A binder for this site on a Bacteroidota phosphoribosylpyrophosphate synthetase has to handle a mixed surface. Acidic side chains and lysines lie close to small hydrophobic residues, across a stretch of beta sheet and the helices and loops beside it. Covering the greasy parts can pay, but any polar group buried along the way loses its water and needs a new partner.

The target sequence: MDQKFHYATVTEAISQLKEQGYTLDFNLIENQFKAGEQAFAANEFEIVDLYRYEGASDPADEAIVYALASASGIKGILVSGYGISTDDASTESLQQLHYKYQQSQQR

The starting binder, a 116-residue nanobody: QVQLQESGGGLVQPGGSLRLSCAASGDISGVIIAGWYRQSPGKQRELVATILRSGITHHVYSVKGRFTISRENAKNAWYLQMNSLKPEDTGVYYCHAEWNVFSSSWGQGTQVTVSS

Predicted starting complex, target first:
């Protein structure tokens, strides 16, 4: 696995991802990635890349920035951590996406 | 950098079929998004179809039901089966692959011409 973009801040990661077409800001709610009024089933996506960061004020507050893409060309960003959104179904869906991503990086 | 090369283009009559192949110079099991695009003269390159590493596919409305994308990781290749071809399908077809946000490759293009 080669996490080429591992760098300083969540804000910088988001900026660079947006320059590459990952322009939607997702929340993950009830197994859907939601951006404004748009909603997409989470199981239609794959994690293209992810970046891990420590919280600015508390190192125990880790964040992960996910670059997500669907086959139809929907590209967006999910920032996870900071104690947000924890419904059980969405948590399991994100864990499955993350597990699948990790397995692909170990080949 | 993995190199991509298309093949299978040509001249065909309306209603005919072609099968495009995208051959990669290396392992494609890590390609997250594999796709086909096309460009008609004087127009922008447009998406035709994609297939994710998971096997999920998408076909744009204008080709849905006529074209089918598929992927064979063991052969380092993916394909576009094009049936019921129409003159408006004429153009240069490009394959495209994304390994991550910042790593992607384009093929050189193959001409498809649908004409009587």

Numbering runs sequentially along each chain, without an antibody scheme. All the structures and binding outcomes here come from computation, and none has been measured.

At the start, the binder's CDR1 reaches the target's V48 and R107. CDR2 lies across the target's E44, E46 and S70 to S72 and extends to S104. CDR3 meets the target's F5, L17, Q20 and Y22, and forms a salt bridge from its E98 to the target's K75. Each variant is built on the best design so far, the incumbent, and compared with it.

## Variant 1: S29K

For the S29K variant, predicted affinity stays about level. The binder's S29, in CDR1, donates or accepts a hydrogen bond at the target's R107, whereas lysine only grazes that residue. Giving up the bond has little apparent cost, perhaps because it is exposed to water at the very end of the target chain. The starting design remains the incumbent.

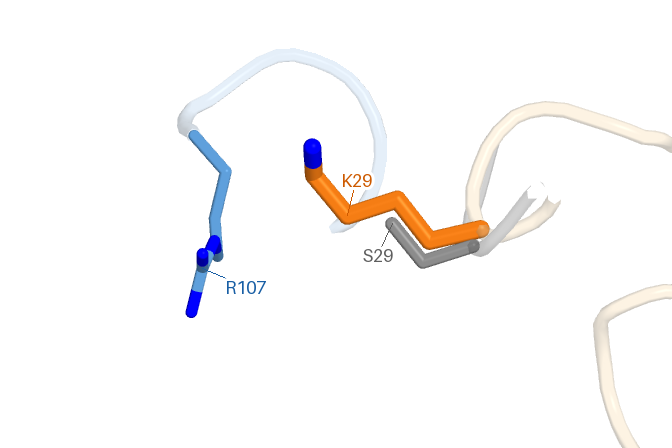
S29K near the target's R107, with the old side chain in gray, the new one in orange and target residues in blue. Each close-up shows one of several predicted models, with close polar atoms joined by dashes; a bond that most other predictions lack is treated as absent in the text.

## Variant 2: I32M

If you make I32M, predicted binding goes up. Both side chains at this CDR1 position rest against the target's V48. Elsewhere, the binder's S29 loses its bond to R107 and its F102 leaves the target's F5, so the contacts don't explain the gain. Methionine, unbranched and flexible, may simply fit the surface better. I32M is carried forward.

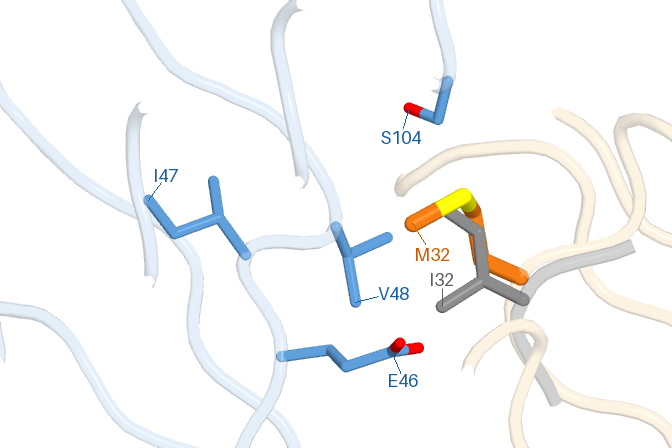
I32M beside the target's E46, I47, V48 and S104.

## Variant 3: I33M and R53Q

Our model estimates that I33M with R53Q greatly weakens binding. In CDR1, I33 brushes the target's V48, A69 and K75, while methionine brushes A69 and S70. In CDR2, glutamine keeps R53's contact with the target's S104 but loses its backbone hydrogen bond to E46. It also removes a positive charge near that acid. Either replacement could be responsible, and neither is kept.

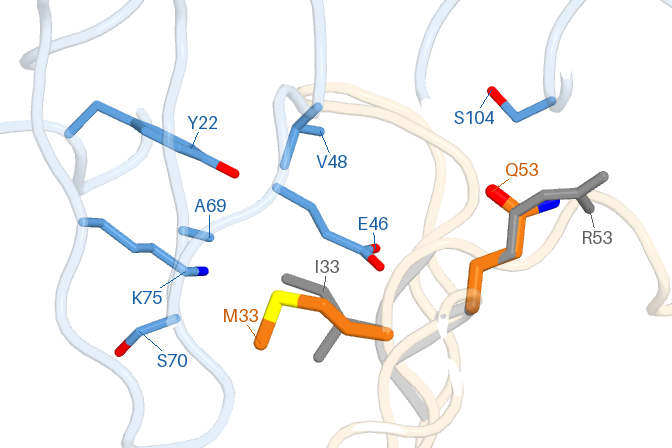
R53Q and I33M among the target's E46, V48, A69, S70, K75 and S104.

## Variant 4: R53W and I56L

With R53W and I56L, both in CDR2, predicted affinity rises. Tryptophan preserves the backbone bond to the target's E46 and extends the contact from S104 to K100 and Q103 on the same helix. A broad ring is well suited to lying on the carbon stems of such polar residues. Leucine touches the target's E44, as isoleucine does. The new contacts suggest tryptophan matters more, though this pair alone cannot show it. Both replacements join the incumbent.

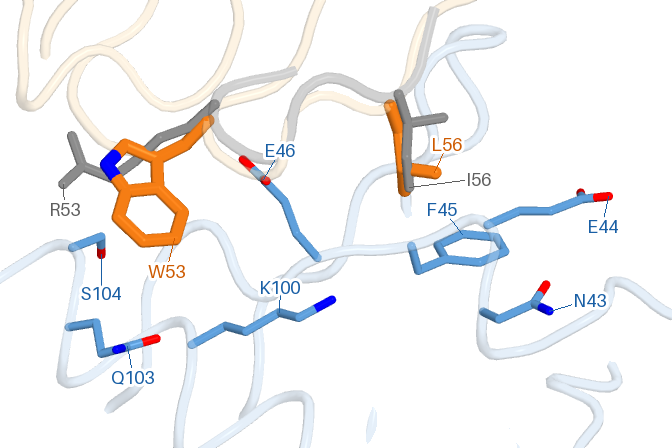
R53W and I56L with the target's E44, E46, K100, Q103 and S104.

## Variant 5: M32R and T50I

Make M32R and T50I together, and predicted binding drops steeply. In the incumbent, M32 lies against the target's V48 and S104, and T50, in CDR2, touches A71 and hydrogen-bonds to its backbone. The model cannot place the variant reliably, so there are no new contacts to read. A charge beside V48 and the loss of the threonine hydroxyl are both plausible causes. The pair is dropped.

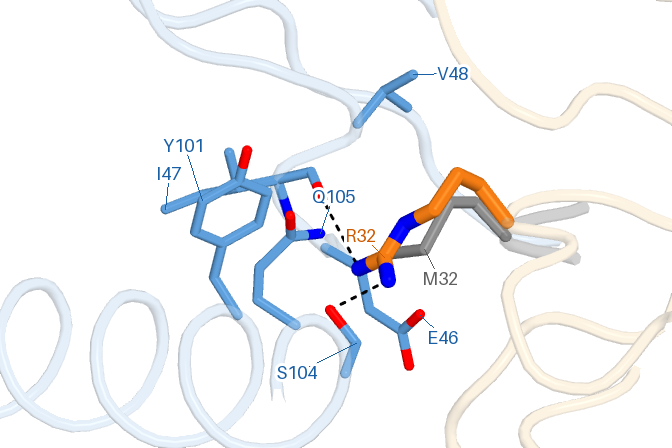
M32R near the target's E46, I47, V48 and S104.

## Variant 6: F102W

The model estimates that F102W leaves binding essentially unchanged. In the incumbent, this CDR3 phenylalanine touches the target's F5, Q16 and Q20. Tryptophan keeps these, adds Y7 and L17, and hydrogen-bonds to Y51. The site evidently has room for a larger ring, but the added contacts bring no clear predicted benefit. F102 stays.

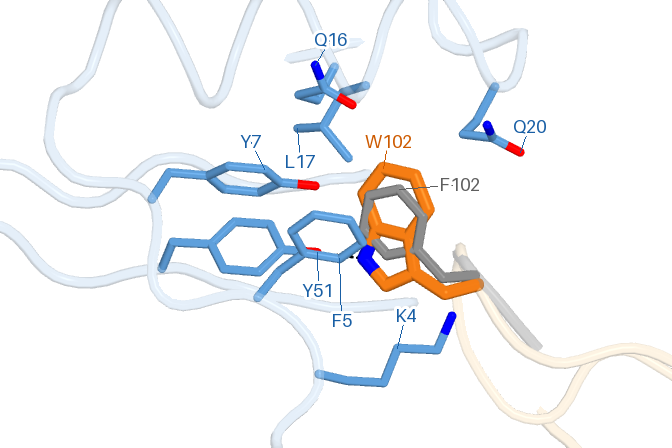
F102W among the target's F5, Y7, Q16, L17, Q20 and Y51.

## Variant 7: L52F and V101G

For the variant with L52F and V101G, predicted affinity falls sharply. In CDR2, phenylalanine keeps leucine's contacts with the target's E46, S70 and A71 and adds A69, but the binder's W53 and S54 lose their backbone bonds to E46. In CDR3, glycine gives up valine's hold on the target's L17, Q20 and Y22 and makes a backbone bond to D49.

Small gains elsewhere, including the binder's E98 bonding to Y22 and its N100 touching D49, don't compensate. The ring may displace CDR2, or glycine may leave a hydrophobic patch bare. The incumbent stands.

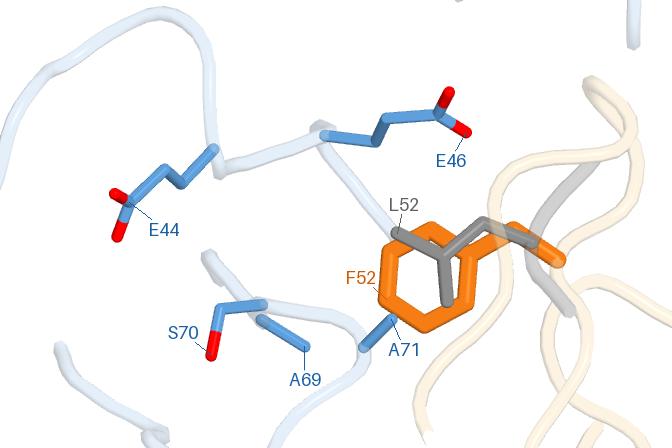
L52F beside the target's E46, A69, S70 and A71.

## Variant 8: M32N

If you make M32N, expected binding goes down a long way. Asparagine hydrogen-bonds to the backbone of the target's V48, but gives up methionine's packing against V48 and S104. The binder's S54 gains contact with E46, and its F102 slips off Q16. A new hydrogen bond seems a poor exchange for nonpolar cover here, since an amide is costly to strip of water. M32 is retained.

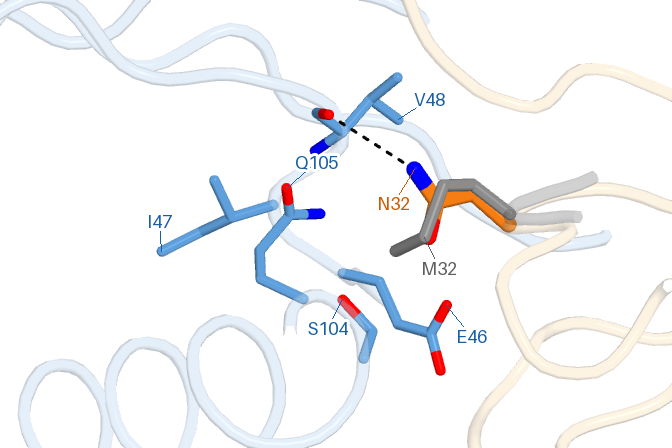
M32N next to the target's I47, V48 and S104.

## Variant 9: T50D

Our model estimates that T50D diminishes binding severely. Aspartate still touches the target's A71, but threonine's hydrogen bond to that backbone is gone. A carboxylate cannot donate as a hydroxyl does, and it probably pays heavily for sitting against an alanine. The binder's E98 and N100 again pick up Y22 and D49, to no avail. T50 stays.

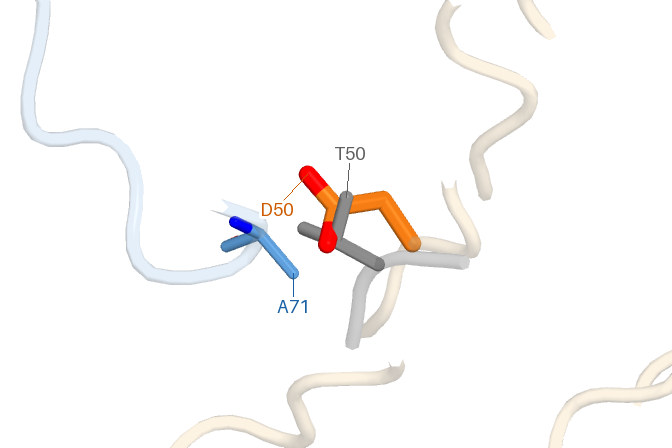
T50D facing the target's A71.

## Variant 10: S29R and W53R

Combining S29R with W53R lowers predicted affinity by a wide margin. Where S29 only skims the target's R107, arginine brings a like charge close to it. R53 touches the target's S104 and bonds to its backbone, but loses tryptophan's contacts with K100 and Q103 and the backbone bond to E46. The binder's M32 also leaves S104. Repulsion and lost packing could both contribute, and the variant is set aside.

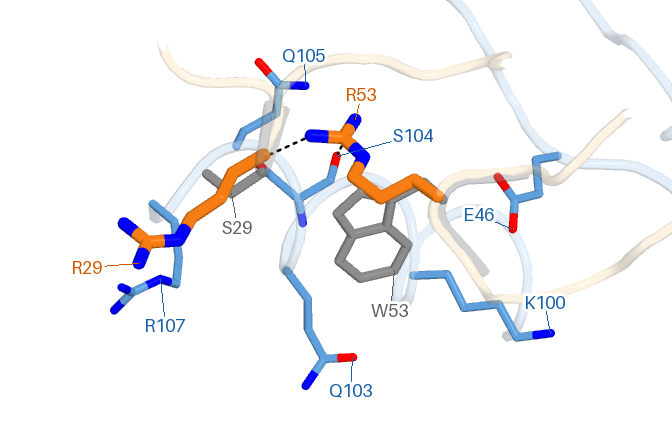
W53R and S29R with the target's E46, K100, Q103, S104 and R107.

## Variant 11: N100W

Put N100W into CDR3, and predicted binding goes down. Asparagine makes only glancing contact with the target's V48 and D49. Tryptophan reaches instead to D2, Q3 and K4, near the start of the target chain. That polar and possibly mobile segment may offer a large ring little reward. The incumbent keeps N100.

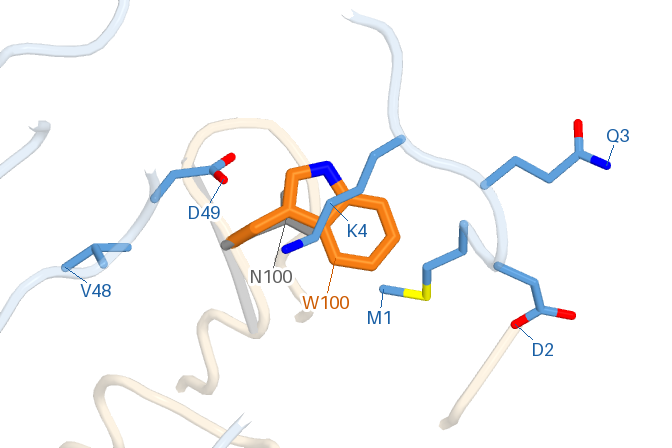
N100W with the target's D2, Q3, K4, V48 and D49.

## Variant 12: I33Y

The model estimates a large loss of binding from I33Y. In the current incumbent, I33 sits against the target's V48. Tyrosine leaves V48 for A69, G73 and K75. The likely reading is that the ring is too big for isoleucine's place and turns aside, abandoning a good hydrophobic partner. I33 stays.

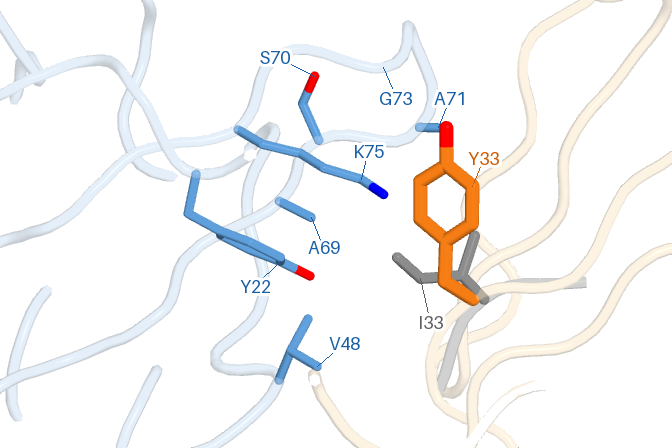
I33Y among the target's V48, A69, G73 and K75.

## Variant 13: I33S and T57G

For the I33S and T57G variant, predicted affinity falls steeply. Serine removes most of the side chain that meets the target's V48. Glycine replaces a CDR2 threonine that hardly reaches the target's A71, and it could loosen the loop. No dependable binding geometry emerges, so these explanations remain guesses. Neither replacement is kept.

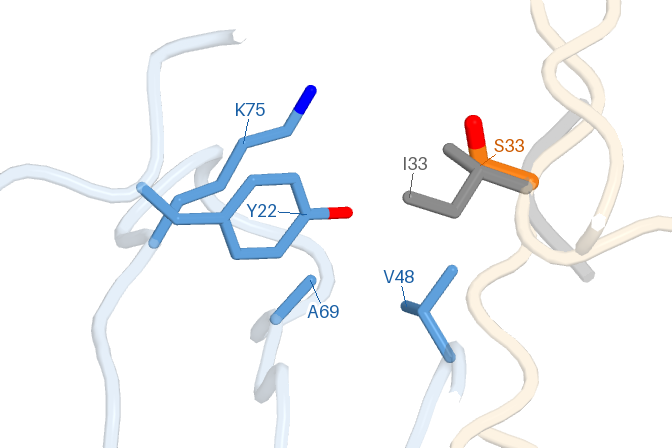
I33S, with the variant overlaid on the incumbent's pose, near the target's Y22, V48, A69 and K75.

## Variant 14: V101Y

If you make V101Y, predicted binding goes down. Valine nestles against the target's L17, Q20 and Y22. Tyrosine moves to K4, D49 and Y51, with a backbone bond to D49. The binder's N100 gains contact with D49 and bonds to the target's Y101 and Q105, while its F102 loses Q16. These mostly polar gains apparently fail to make up for vacating the L17 and Y22 patch. The incumbent is unchanged.

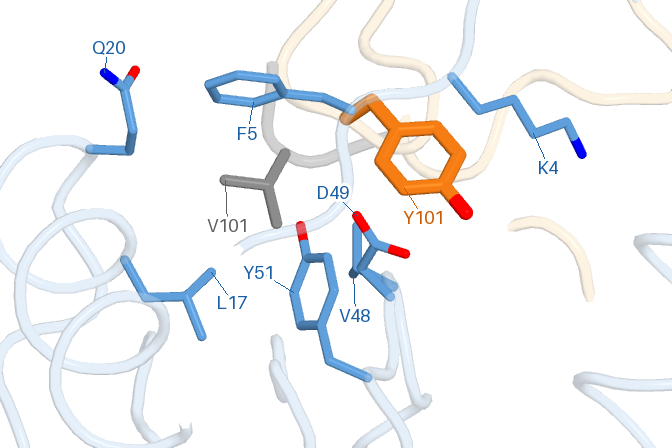
V101Y with the target's K4, L17, Q20, D49 and Y51.

## Variant 15: S29T and I33V

Our model estimates that S29T with I33V diminishes binding. Threonine has no consistent target contact, though serine's touch on R107 is faint already. Valine, one carbon shorter than isoleucine, only just reaches the target's V48. That weakened contact is the likelier cause, but it is not tested alone. Both replacements are dropped.

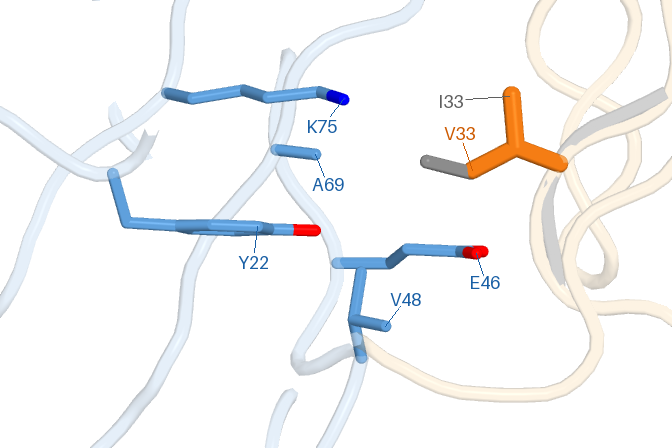
I33V near the target's Y22, V48, A69 and K75.

## Variant 16: W53R

With W53R alone, predicted affinity falls a long way. Arginine touches only the target's S104, losing K100, Q103 and the backbone bond to E46. The binder's M32 and T50 also lose their packing against S104 and A71, although S54 gains some against E46. Because L56 is still present, this reversal isolates tryptophan's value and supports it as the main source of the gain in variant 4. W53 stays.

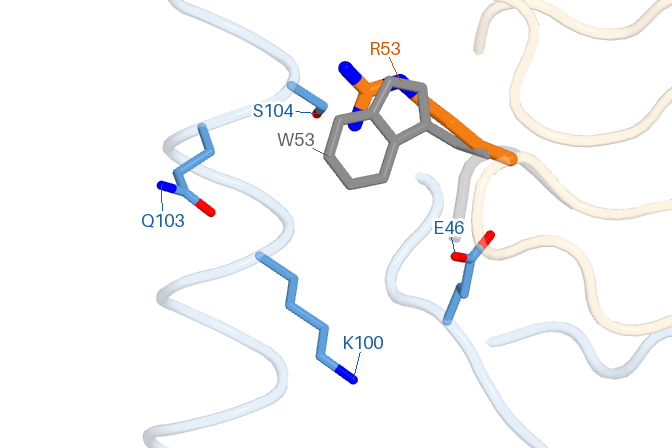
W53R beside the target's E46, K100, Q103 and S104.

## Variant 17: L52Y

Make L52Y, and expected binding drops sharply. Leucine fits between the target's E46, S70 and A71, while the tyrosine variant yields no trustworthy placement. Together with the variant containing L52F, this suggests that the space suits a leucine better than an aromatic ring. L52 is retained.

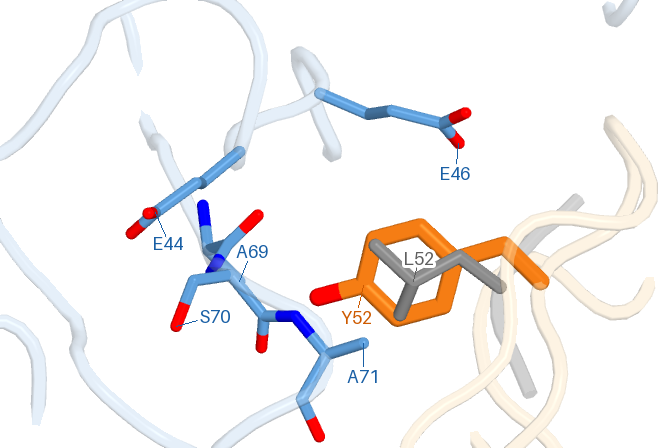
L52Y with the target's E46, A69, S70 and A71.

## Variant 18: M32S and W53R

The model estimates that M32S with W53R diminishes binding. Serine still touches the target's V48 but not S104. Arginine now keeps the backbone bond to the target's E46, forms a salt bridge with it, and hydrogen-bonds to S104 and the I47 backbone. The contacts with K100 and Q103 are lost, as is the binder's T50 packing against A71.

The predicted loss is milder than for W53R alone, perhaps because a small residue at 32 gives arginine room to find partners. Even so, the incumbent's methionine and tryptophan stay.

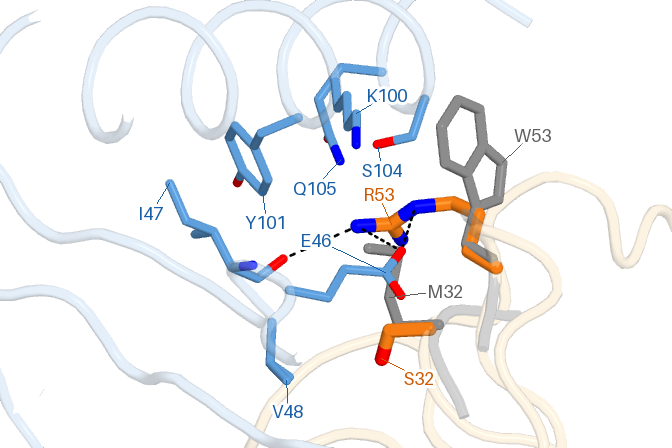
W53R and M32S among the target's E46, I47, V48, K100 and S104.

## Variant 19: V101P

For the V101P variant, predicted affinity rises. Proline keeps valine's contacts with the target's L17 and Y22 and trades Q20 for V48 and D49. Unlike glycine or tyrosine here, it reaches D49 without leaving the hydrophobic patch, and its ring may also stiffen CDR3. The binder's E98 bonds to Y22 and its N100 touches D49, but both contacts also appear in losing variants, so they are unlikely to explain the gain by themselves. V101P is carried forward.

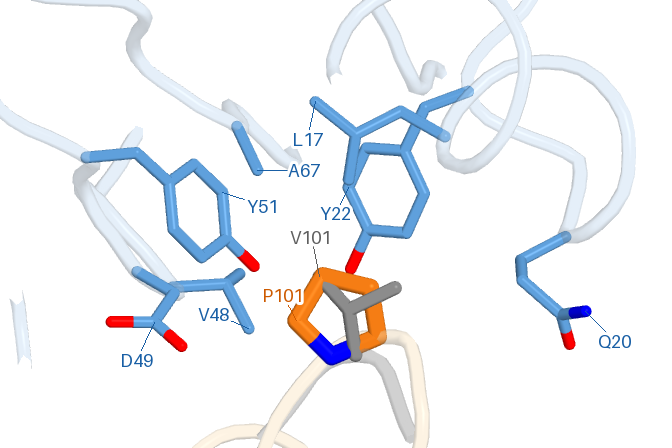
V101P among the target's L17, Q20, Y22, V48 and D49.

## What this target wants

The best design overall carries I32M, R53W, I56L and V101P. It is predicted to bind far better than the start, with a confidently modelled interface.

Its sequence: QVQLQESGGGLVQPGGSLRLSCAASGDISGVMIAGWYRQSPGKQRELVATILWSGLTHHVYSVKGRFTISRENAKNAWYLQMNSLKPEDTGVYYCHAEWNPFSSSWGQGTQVTVSS

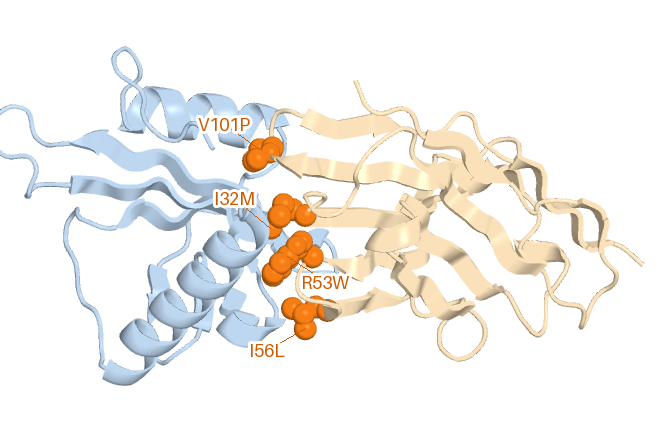
The final complex, with the target in pale blue, the binder in pale orange and the side chains that differ from the start as orange spheres.

The predictions favor closely fitted nonpolar side chains around the target's V48: methionine at binder position 32, isoleucine at 33 and proline at 101, which also covers L17 and Y22. In CDR2 they favor a hydroxyl at 50 for the A71 backbone, leucine at 52, and tryptophan at 53 against the helix bearing K100, Q103 and S104.

The binder's S54 bonding to E46, L56 on E44, H58 on A71 and S72, and E98 bridging to K75 complete the modelled interface, though none is tested alone. Position 102 accepts either phenylalanine or tryptophan, and 29 tolerates lysine.

The predictions argue against asparagine at 32, an acid at 50, arginine in place of W53, and bulky aromatics at 33, 52, 100 or 101. Above all, they caution against trading a snug hydrophobic contact for extra hydrogen bonds, an exchange that repeatedly lowers computed affinity on this surface.